Designing a minibinder against a Bacteroidales lipid-binding hydrolase

A tryptophan, flanked in its loop by a phenylalanine and a glutamate, was the most distinctive residue of our site on the target, a lipid-binding hydrolase from Bacteroidales. The structures and binding effects that follow may be plausible, but all were computed and none measured.

The target sequence, possibly a single domain, was: MKKYINYAILLIGMIFFNACSKEDIPMTSTVDVAGEWMVTVDVVDGDKVYEDPFGYGQLMWITYNTSANNGTEIWVDDLKSFWETKVKVPCNVADRTFGSATPVQNAYYDCQVTVSDGKITPGGTVTPSGMPADKFECYVTYSDDEDGYTYYVHGYRRTGFVADE

The starting binder, of 89 residues, was: MKYKIPELSQKGKRRVIKIEIGEDEYVFLMVKKKKDENGKEYLEIRAQKFYKKDDTYKPEPVKYVKNVPLDEQPSLAKNALELVEKLLQ

Folding the sequences together gives this model.
């Protein structure tokens, strides 16, 4: 009886700790939507799309947990590479989606930013070196953009492979 | 129709004028304030022509870029913005 009680305690502990452990966090965390992304910024103007019209090339954007770390919101941060963007947006970790139609306050400076149709697609693209990688994409608008463009931000999860940077 | 003269951005934001130069041929004329590796501010003036391929407008490989240091050539930066307006006529 003592041997089987020890196994039951371990099993119960695995159930509870798996429910509360970091291995169970994927249901309530941003780990599947968090990362470092090598992206290109295209301009959408009505029904026309212009690839990287400003010649920025590949930029690094990041997504990461908020201080609340509750799996329902995520930071989107361009590292000041494009528009000095740092915004907190809704996310759905199970669907790997983020953003909404609701403008949010930029943390870097005073403007309203809309991040919409954010999506991470596991294995959804191929890097320049030919490696399968998770795809990152979203649409962004800025309240201080006098041109009124939508920016299509898209790319792949950073692999750390030098040829893909 | 005339384009407005773009305003200079104080935080590296750009001003963009999209020019249709023919059927499915566009030029983006951009003016942006940037900093060099030493923190010196300059005005980047860029013209990028686009052509249509596969339902998307792709940049031509050759592009025009002019960099105007703001502390050394403030009048040139102003004149460049005014020239942008003339190019739209």
């Amino acid at each position: 009886m003592k041997k089987y009680i020890n196994y039951a305690i371990l099993l119960i502990g695995m159930i509870f700790f798996n429910a509360c452990s970091k291995e169970d966090i994927p249901m309530t965390s941003t780990v599947d939507v968090a990362g470092e992304w090598m992206v290109t910024v295209d301009v959408v103007d009505g029904d026309k799309v212009y690839e990287d019209p400003f010649g920025y090339g590949q930029l690094m954007w990041i997504t990461y947990n908020t201080s609340a770390n509750n799996g329902t919101e995520i930071w989107v941060d361009d590292l000041k590479s494009f528009w000095e963007t740092k915004v907190k947006v809704p996310c759905n970790v199970a669907d790997r989606t983020f953003g909404s139609a609701t403008p949010v306050q930029n943390a870097y400076y005073d403007c309203q930013v809309t991040v919409s149709d954010g999506k991470i697609t596991p294995g959804g693209t191929v890097t320049p070196s030919g490696m399968p990688a998770d795809k990152f994409e979203c649409y962004v608008t800025y309240s201080d953009d006098e041109d009124g463009y939508t920016y299509y931000v898209h790319g792949y999860r950073r692999t750390g492979f030098v040829a893909d940077e | 129709m005339k384009y407005k003269i773009p305003e200079l951005s104080q935080k590296g934001k750009r001003r963009v004028i999209k020019i249709e130069i023919g059927e499915d041929e566009y030029v983006f004329l951009m003016v942006k304030k940037k900093k060099d590796e030493n923190g010196k501010e300059y005005l980047e003036i860029r013209a990028q022509k686009f052509y249509k391929k596969d339902d998307t407008y792709k940049p031509e490989p050759v592009k025009y870029v002019k960099n105007v240091p703001l502390d050394e050539q403030p009048s040139l930066a102003k004149n460049a913005l005014e020239l942008v307006e003339k190019l739209l006529q």

That tryptophan was the target's W83. The starting binder could not be placed reliably on the target. Every change was made in the binder, and each variant was compared with the incumbent, the best design up to that point.

1. The first variant, E7V+K13Y, replaced two charged loop residues, neither with a known partner. It was a poorer predicted binder. Its placement remained uncertain, so contacts offered no explanation, and the starting design stayed the incumbent.

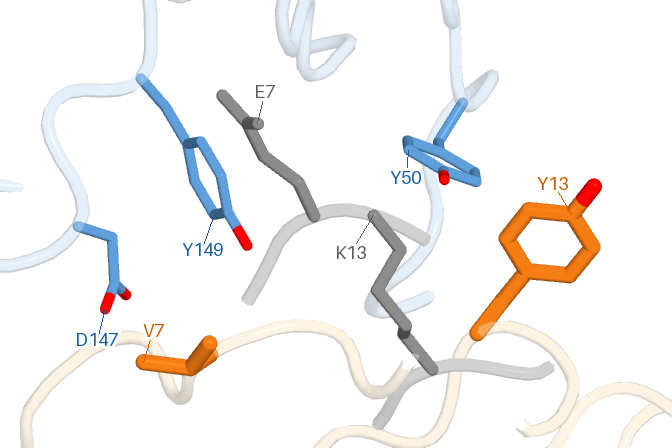
E7V+K13Y near target Y50, D147 and Y149, with the old binder laid onto the new pose; old side chains are gray, new ones orange and target residues blue. Each close-up shows one of several predicted models, with close polar atoms joined by dashes; the discussion ignores those that don't recur across predictions.

2. R14M changed a first-strand arginine that likewise had no assignable contacts. It was predicted to stabilize the complex greatly, and became the incumbent. The binder now had a defined pose, with M14 against the target's F54, F82 and W83. A flexible, uncharged side chain probably suited this aromatic cluster better than a charge that was costly to bury.

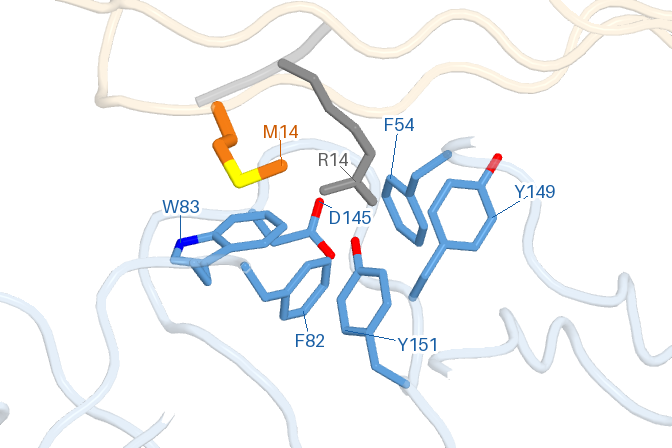
R14M among target F54, F82, W83, D145, Y149 and Y151.

3. K18R altered a first-strand lysine that formed a salt bridge with target D45, hydrogen-bonded to and lay against Y50, and made a backbone hydrogen bond to Y149. The variant underperformed badly in silico, and no reliable pose survived. Since arginine kept the charge, the size or geometry of lysine's tip seemed to matter.

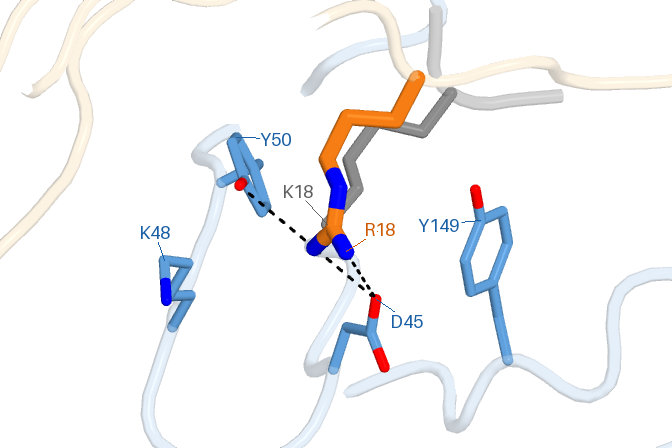
K18R with target D45, K48, Y50 and Y149.

4. In the third strand, R46H replaced an arginine resting on target Y56. The change was predicted to be strongly deleterious. The binder's placement became uncertain, perhaps because histidine lacked arginine's reach and hydrogen-bonding range.

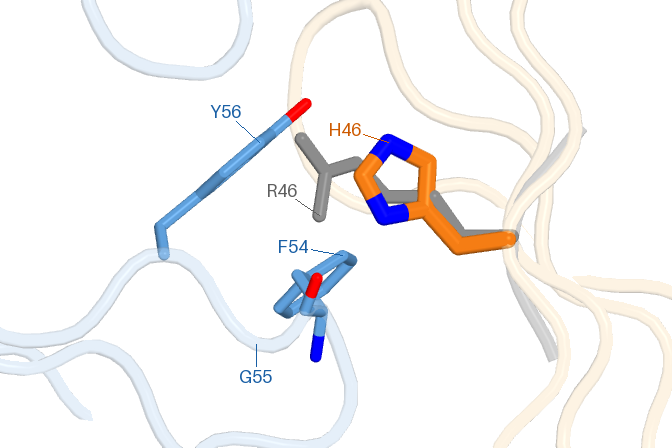
R46H, laid onto the incumbent's pose, beside target F54, G55 and Y56.

5. M30F put a ring in the second strand, where methionine touched target F54. This was a far poorer predicted binder, with no dependable pose. Both residues were hydrophobic, so the likely difficulty was shape: a rigid ring could not bend around its neighbours as methionine could.

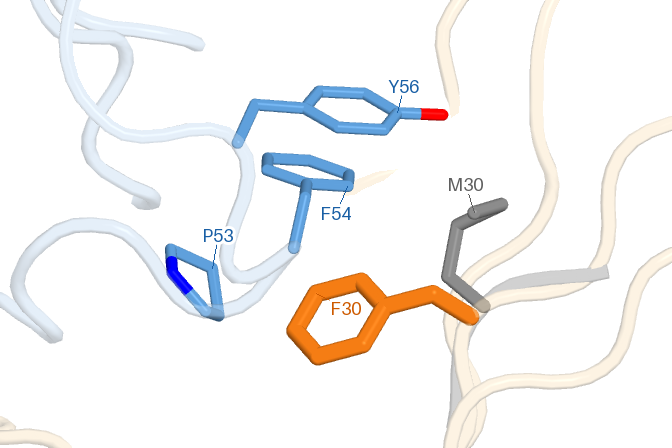
M30F, laid onto the incumbent's pose, near target P53, F54 and Y56.

6. R15N+R46W replaced the first-strand R15, which formed salt bridges with target E146 and D147, and again R46, the neighbour of target Y56. The pair was predicted to destabilize the complex severely. The pose dissolved; lost charge pairing or tryptophan's bulk could have been responsible, and the two could not be separated.

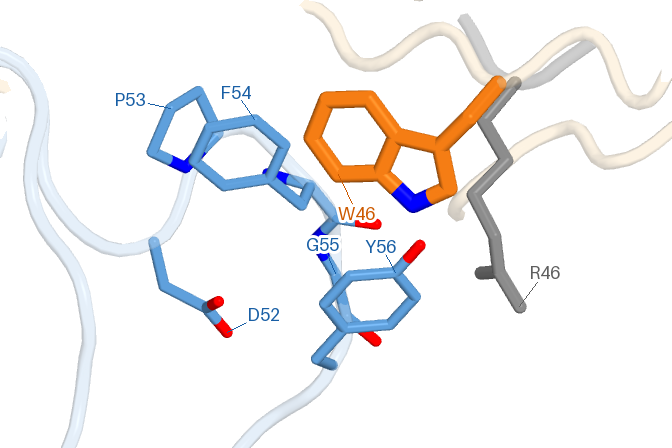
R46W, laid onto the incumbent's pose, with target D52, P53, F54, G55 and Y56.

7. K13N+M14R removed a loop lysine that paired with target E84 and touched Y109, and took methionine away from the aromatic cluster. It underperformed by a wide margin in silico. N13 found no lasting partner, and R14 kept only W83. The reversion probably contributed, given variant 2, though the lost salt bridge may have too.

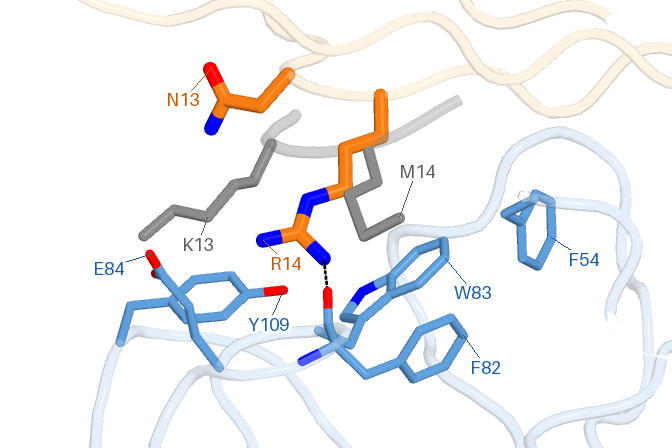
K13N+M14R with target F54, F82, W83, E84 and Y109.

8. K63S shortened a loop lysine that lay against target G55. It was predicted to be neutral, and was not kept. Serine made no steady contact, while the pose shifted and binder T56 gained a hydrogen bond to target E51. The lysine's contact looked dispensable.

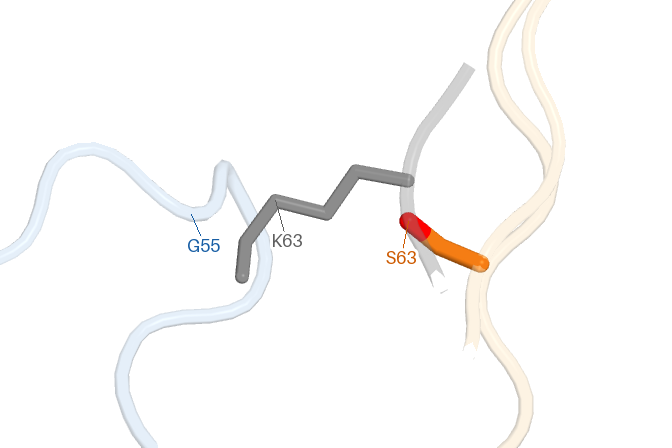
K63S beside target G55.

9. K11F+Q48T changed a loop lysine with no regular partner and a third-strand glutamine hydrogen-bonded to the backbone of target D52. The variant was a better predicted binder, and both changes passed into the new incumbent. F11 only grazed target E146, whereas T48 sat against P53 and hydrogen-bonded to its backbone; binder M14 lost touch with F54. A short polar residue may have fitted that loop more closely, but neither change was tested alone.

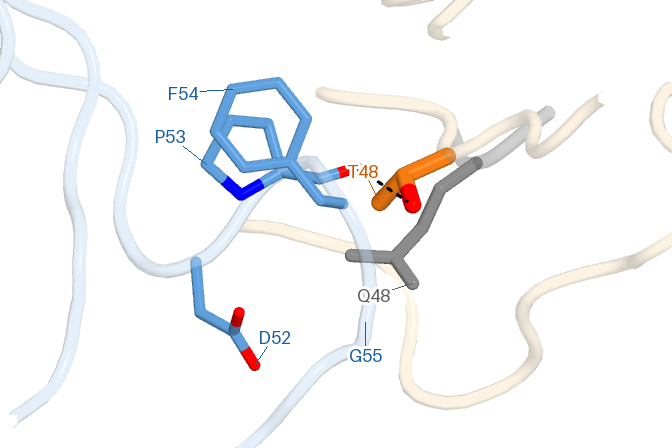
Q48T along target D52, P53, F54 and G55.

10. L81E placed a charge on the binder's helix, where leucine had no persistent target contact. The variant performed about the same in silico and was set aside. Glutamate also stayed clear of the target. Contacts elsewhere rearranged without net benefit: binder M14 traded target F82 for E84, and binder Y26 gained a hydrogen bond to target K48.

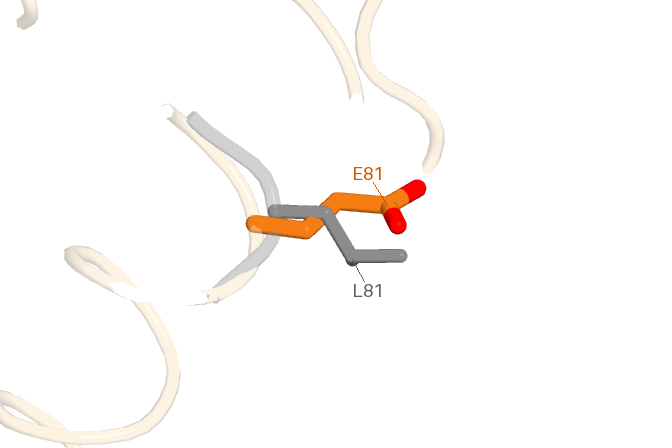
L81E, with no target residue close enough to draw.

11. F50N exchanged a third-strand phenylalanine that touched target Y50, E51 and P53. It was predicted to be strongly beneficial, and took over as incumbent. N50 stayed against P53 and hydrogen-bonded to its backbone, while binder F28 gained contact with target F54. The smaller amide plausibly satisfied a backbone carbonyl and let the surfaces settle together. The M14 and Y26 shifts recurred, but having appeared in neutral variant 10, they were unlikely to explain the gain.

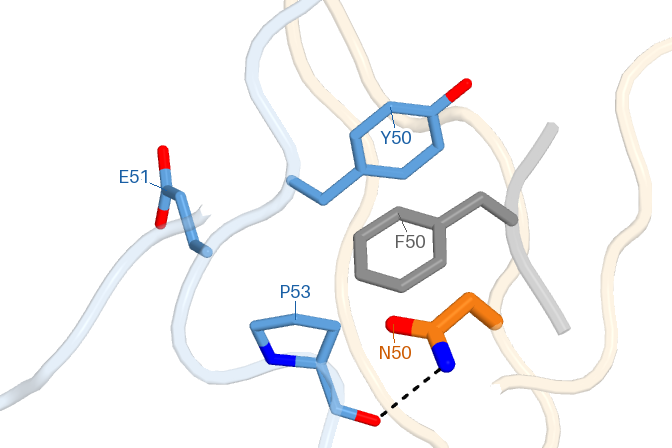
F50N with target Y50, E51 and P53.

12. L29Y enlarged a second-strand leucine that just brushed target F54. The result was a poorer predicted binder. Tyrosine held no steady target contact, and the loss of so faint a touch hardly explained the outcome.

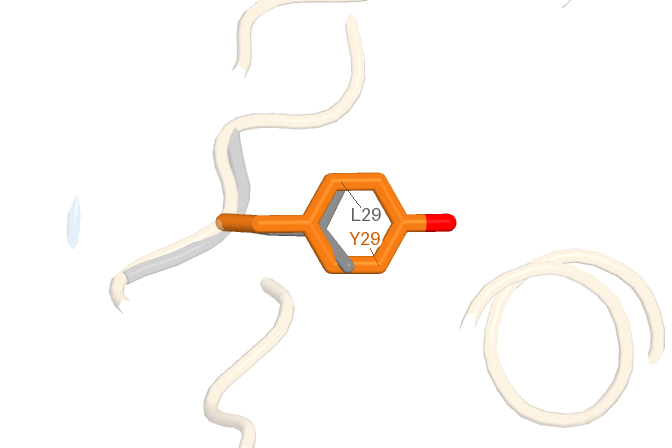
L29Y, with no target residue within drawing range.

13. V16A+K63R trimmed a first-strand valine nestled against target F54, W83 and Y149, and replaced the lysine skimming G55. The variant underperformed in silico. A16 lost W83, as did binder M30, which also lost F82. Backbone hydrogen bonds from A16 to target D147 and Y149, and a bond from R63 to the G55 backbone, did not compensate. Thinner aromatic packing was a plausible cause, though neither change was isolated.

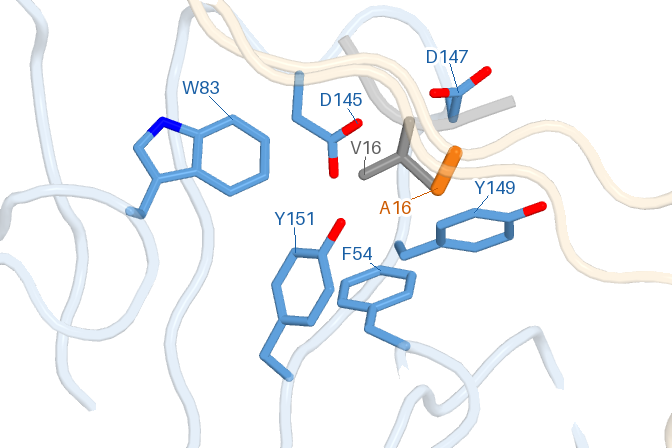
V16A with target F54, W83, D145, D147, Y149 and Y151.

14. K18H revisited the lysine that bridged to target D45 and hydrogen-bonded to Y50. It was predicted to destabilize the complex substantially. Histidine still leaned on Y50 but made neither polar bond. Together with K18R, this suggested a need for both lysine's charge and its shape.

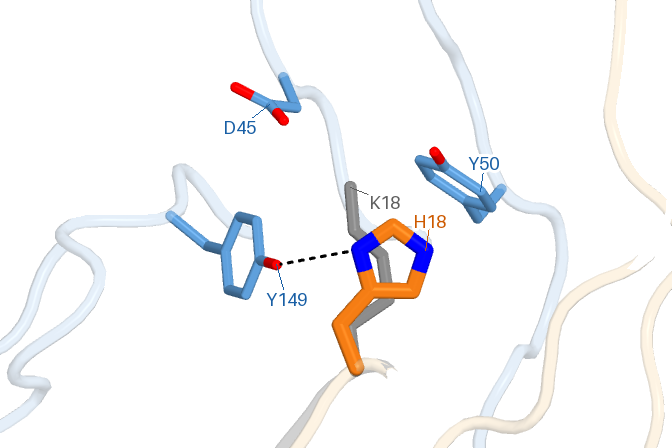
K18H with target D45, Y50 and Y149.

15. Y57R changed a fourth-strand tyrosine that lay on target K48 and Y50 and paired, backbone to backbone, with V49 and E51. The change was predicted to be deleterious. R57 had no stable contact, and binder T56 lost its hold on V49 and E51. The ring had probably held the strands in register, so that even backbone bonds depended on it.

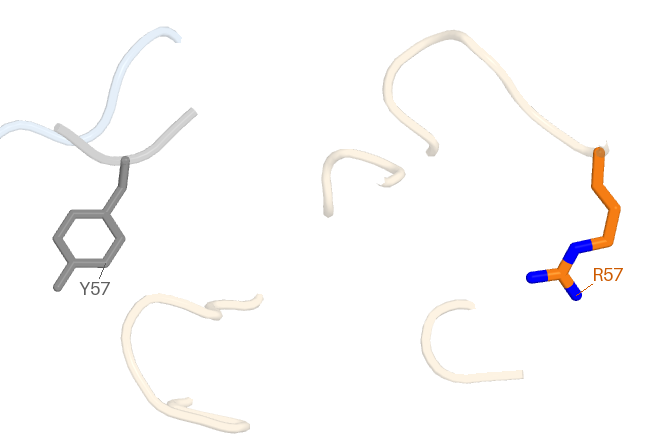
Y57R, with the old binder laid onto the new pose and no target residue near enough to draw.

16. K32I replaced a second-strand lysine hydrogen-bonded to the backbone of target F82. This variant was a much poorer predicted binder. Isoleucine only skimmed target Y56, F82 and W83, while binder F28 lost F54 and M30 lost F82. Despite the aromatic surroundings, this position apparently called for a long hydrogen-bond donor.

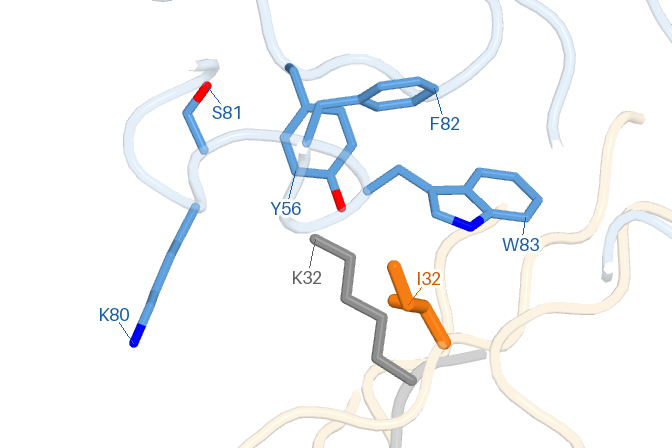
K32I among target Y56, K80, S81, F82 and W83.

17. K63Q returned to the loop lysine lightly touching target G55. It was predicted to be neutral, and the incumbent stood. Glutamine rested more fully against G55, but, as with serine, the position seemed to count for little.

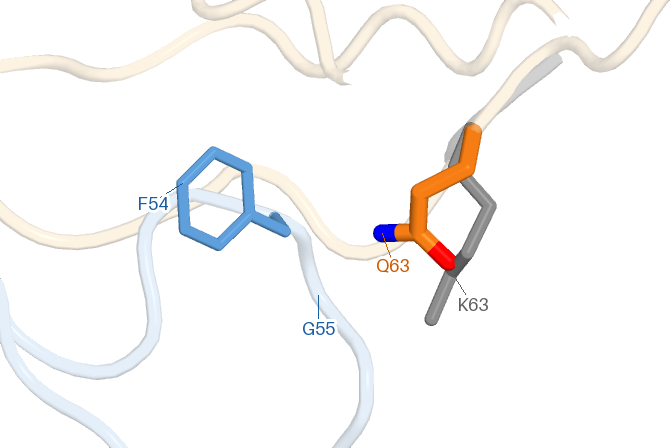
K63Q near target F54 and G55.

18. Y26W+M30F enlarged two second-strand residues: Y26, which hydrogen-bonded to target K48 and touched Y50, and M30, which by now met F54, F82 and W83. The variant underperformed heavily in silico. W26 kept only Y50 and F30 only F54; the pose shifted, and binder K18 lost its salt bridge to D45. M30F had been damaging alone in an earlier background, so the share of Y26W remained unknown.

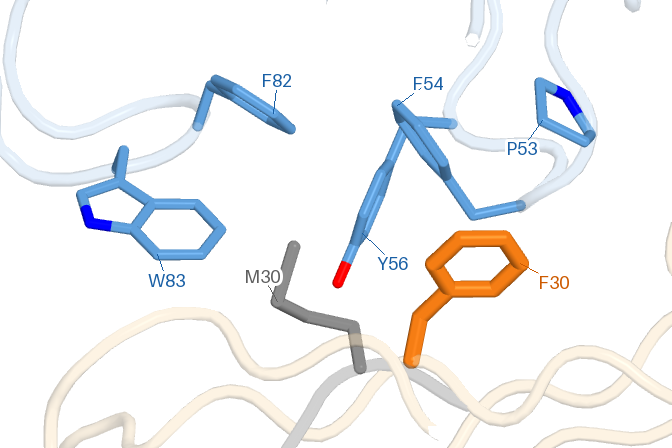
M30F with target P53, F54, Y56, F82 and W83.

The best design overall was variant 11, carrying K11F+R14M+Q48T+F50N. It was a far better predicted binder than the start, with a confidently modelled interface.

Its sequence was: MKYKIPELSQFGKMRVIKIEIGEDEYVFLMVKKKKDENGKEYLEIRATKNYKKDDTYKPEPVKYVKNVPLDEQPSLAKNALELVEKLLQ

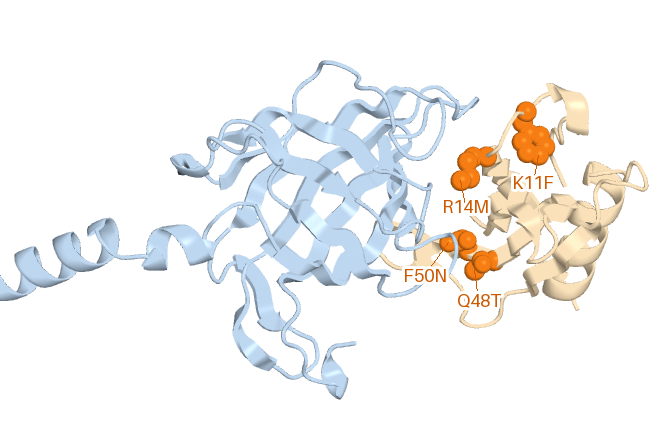
The final complex, with the target pale blue, the binder pale orange and side chains that differ from the start as orange spheres.

What, then, did this target want? Over its aromatic cluster of F54, F82 and W83, the predictions favored flexible or compact hydrophobic side chains, binder M14, V16 and M30, with F28 alongside. Along the target's P53 to G55 backbone they favored hydrogen-bond donors: the short N50, probably T48, and the long R46. Binder K32 served the F82 backbone similarly.

Around that core, the predictions favored lysine at binder position 18, reaching target D45 and Y50, and tyrosine at 57, supporting the pairing with the target's V49 to E51 strand. Binder K13, R15 and Y26 also made contacts, but were changed only in pairs; positions 63 and 81 tolerated the single changes tried. The predictions argued against arginine at 14, phenylalanine at 30 or 50, tyrosine at 29, and replacing K18, K32, R46 or Y57, even when, as in K18R, the substitution looked conservative.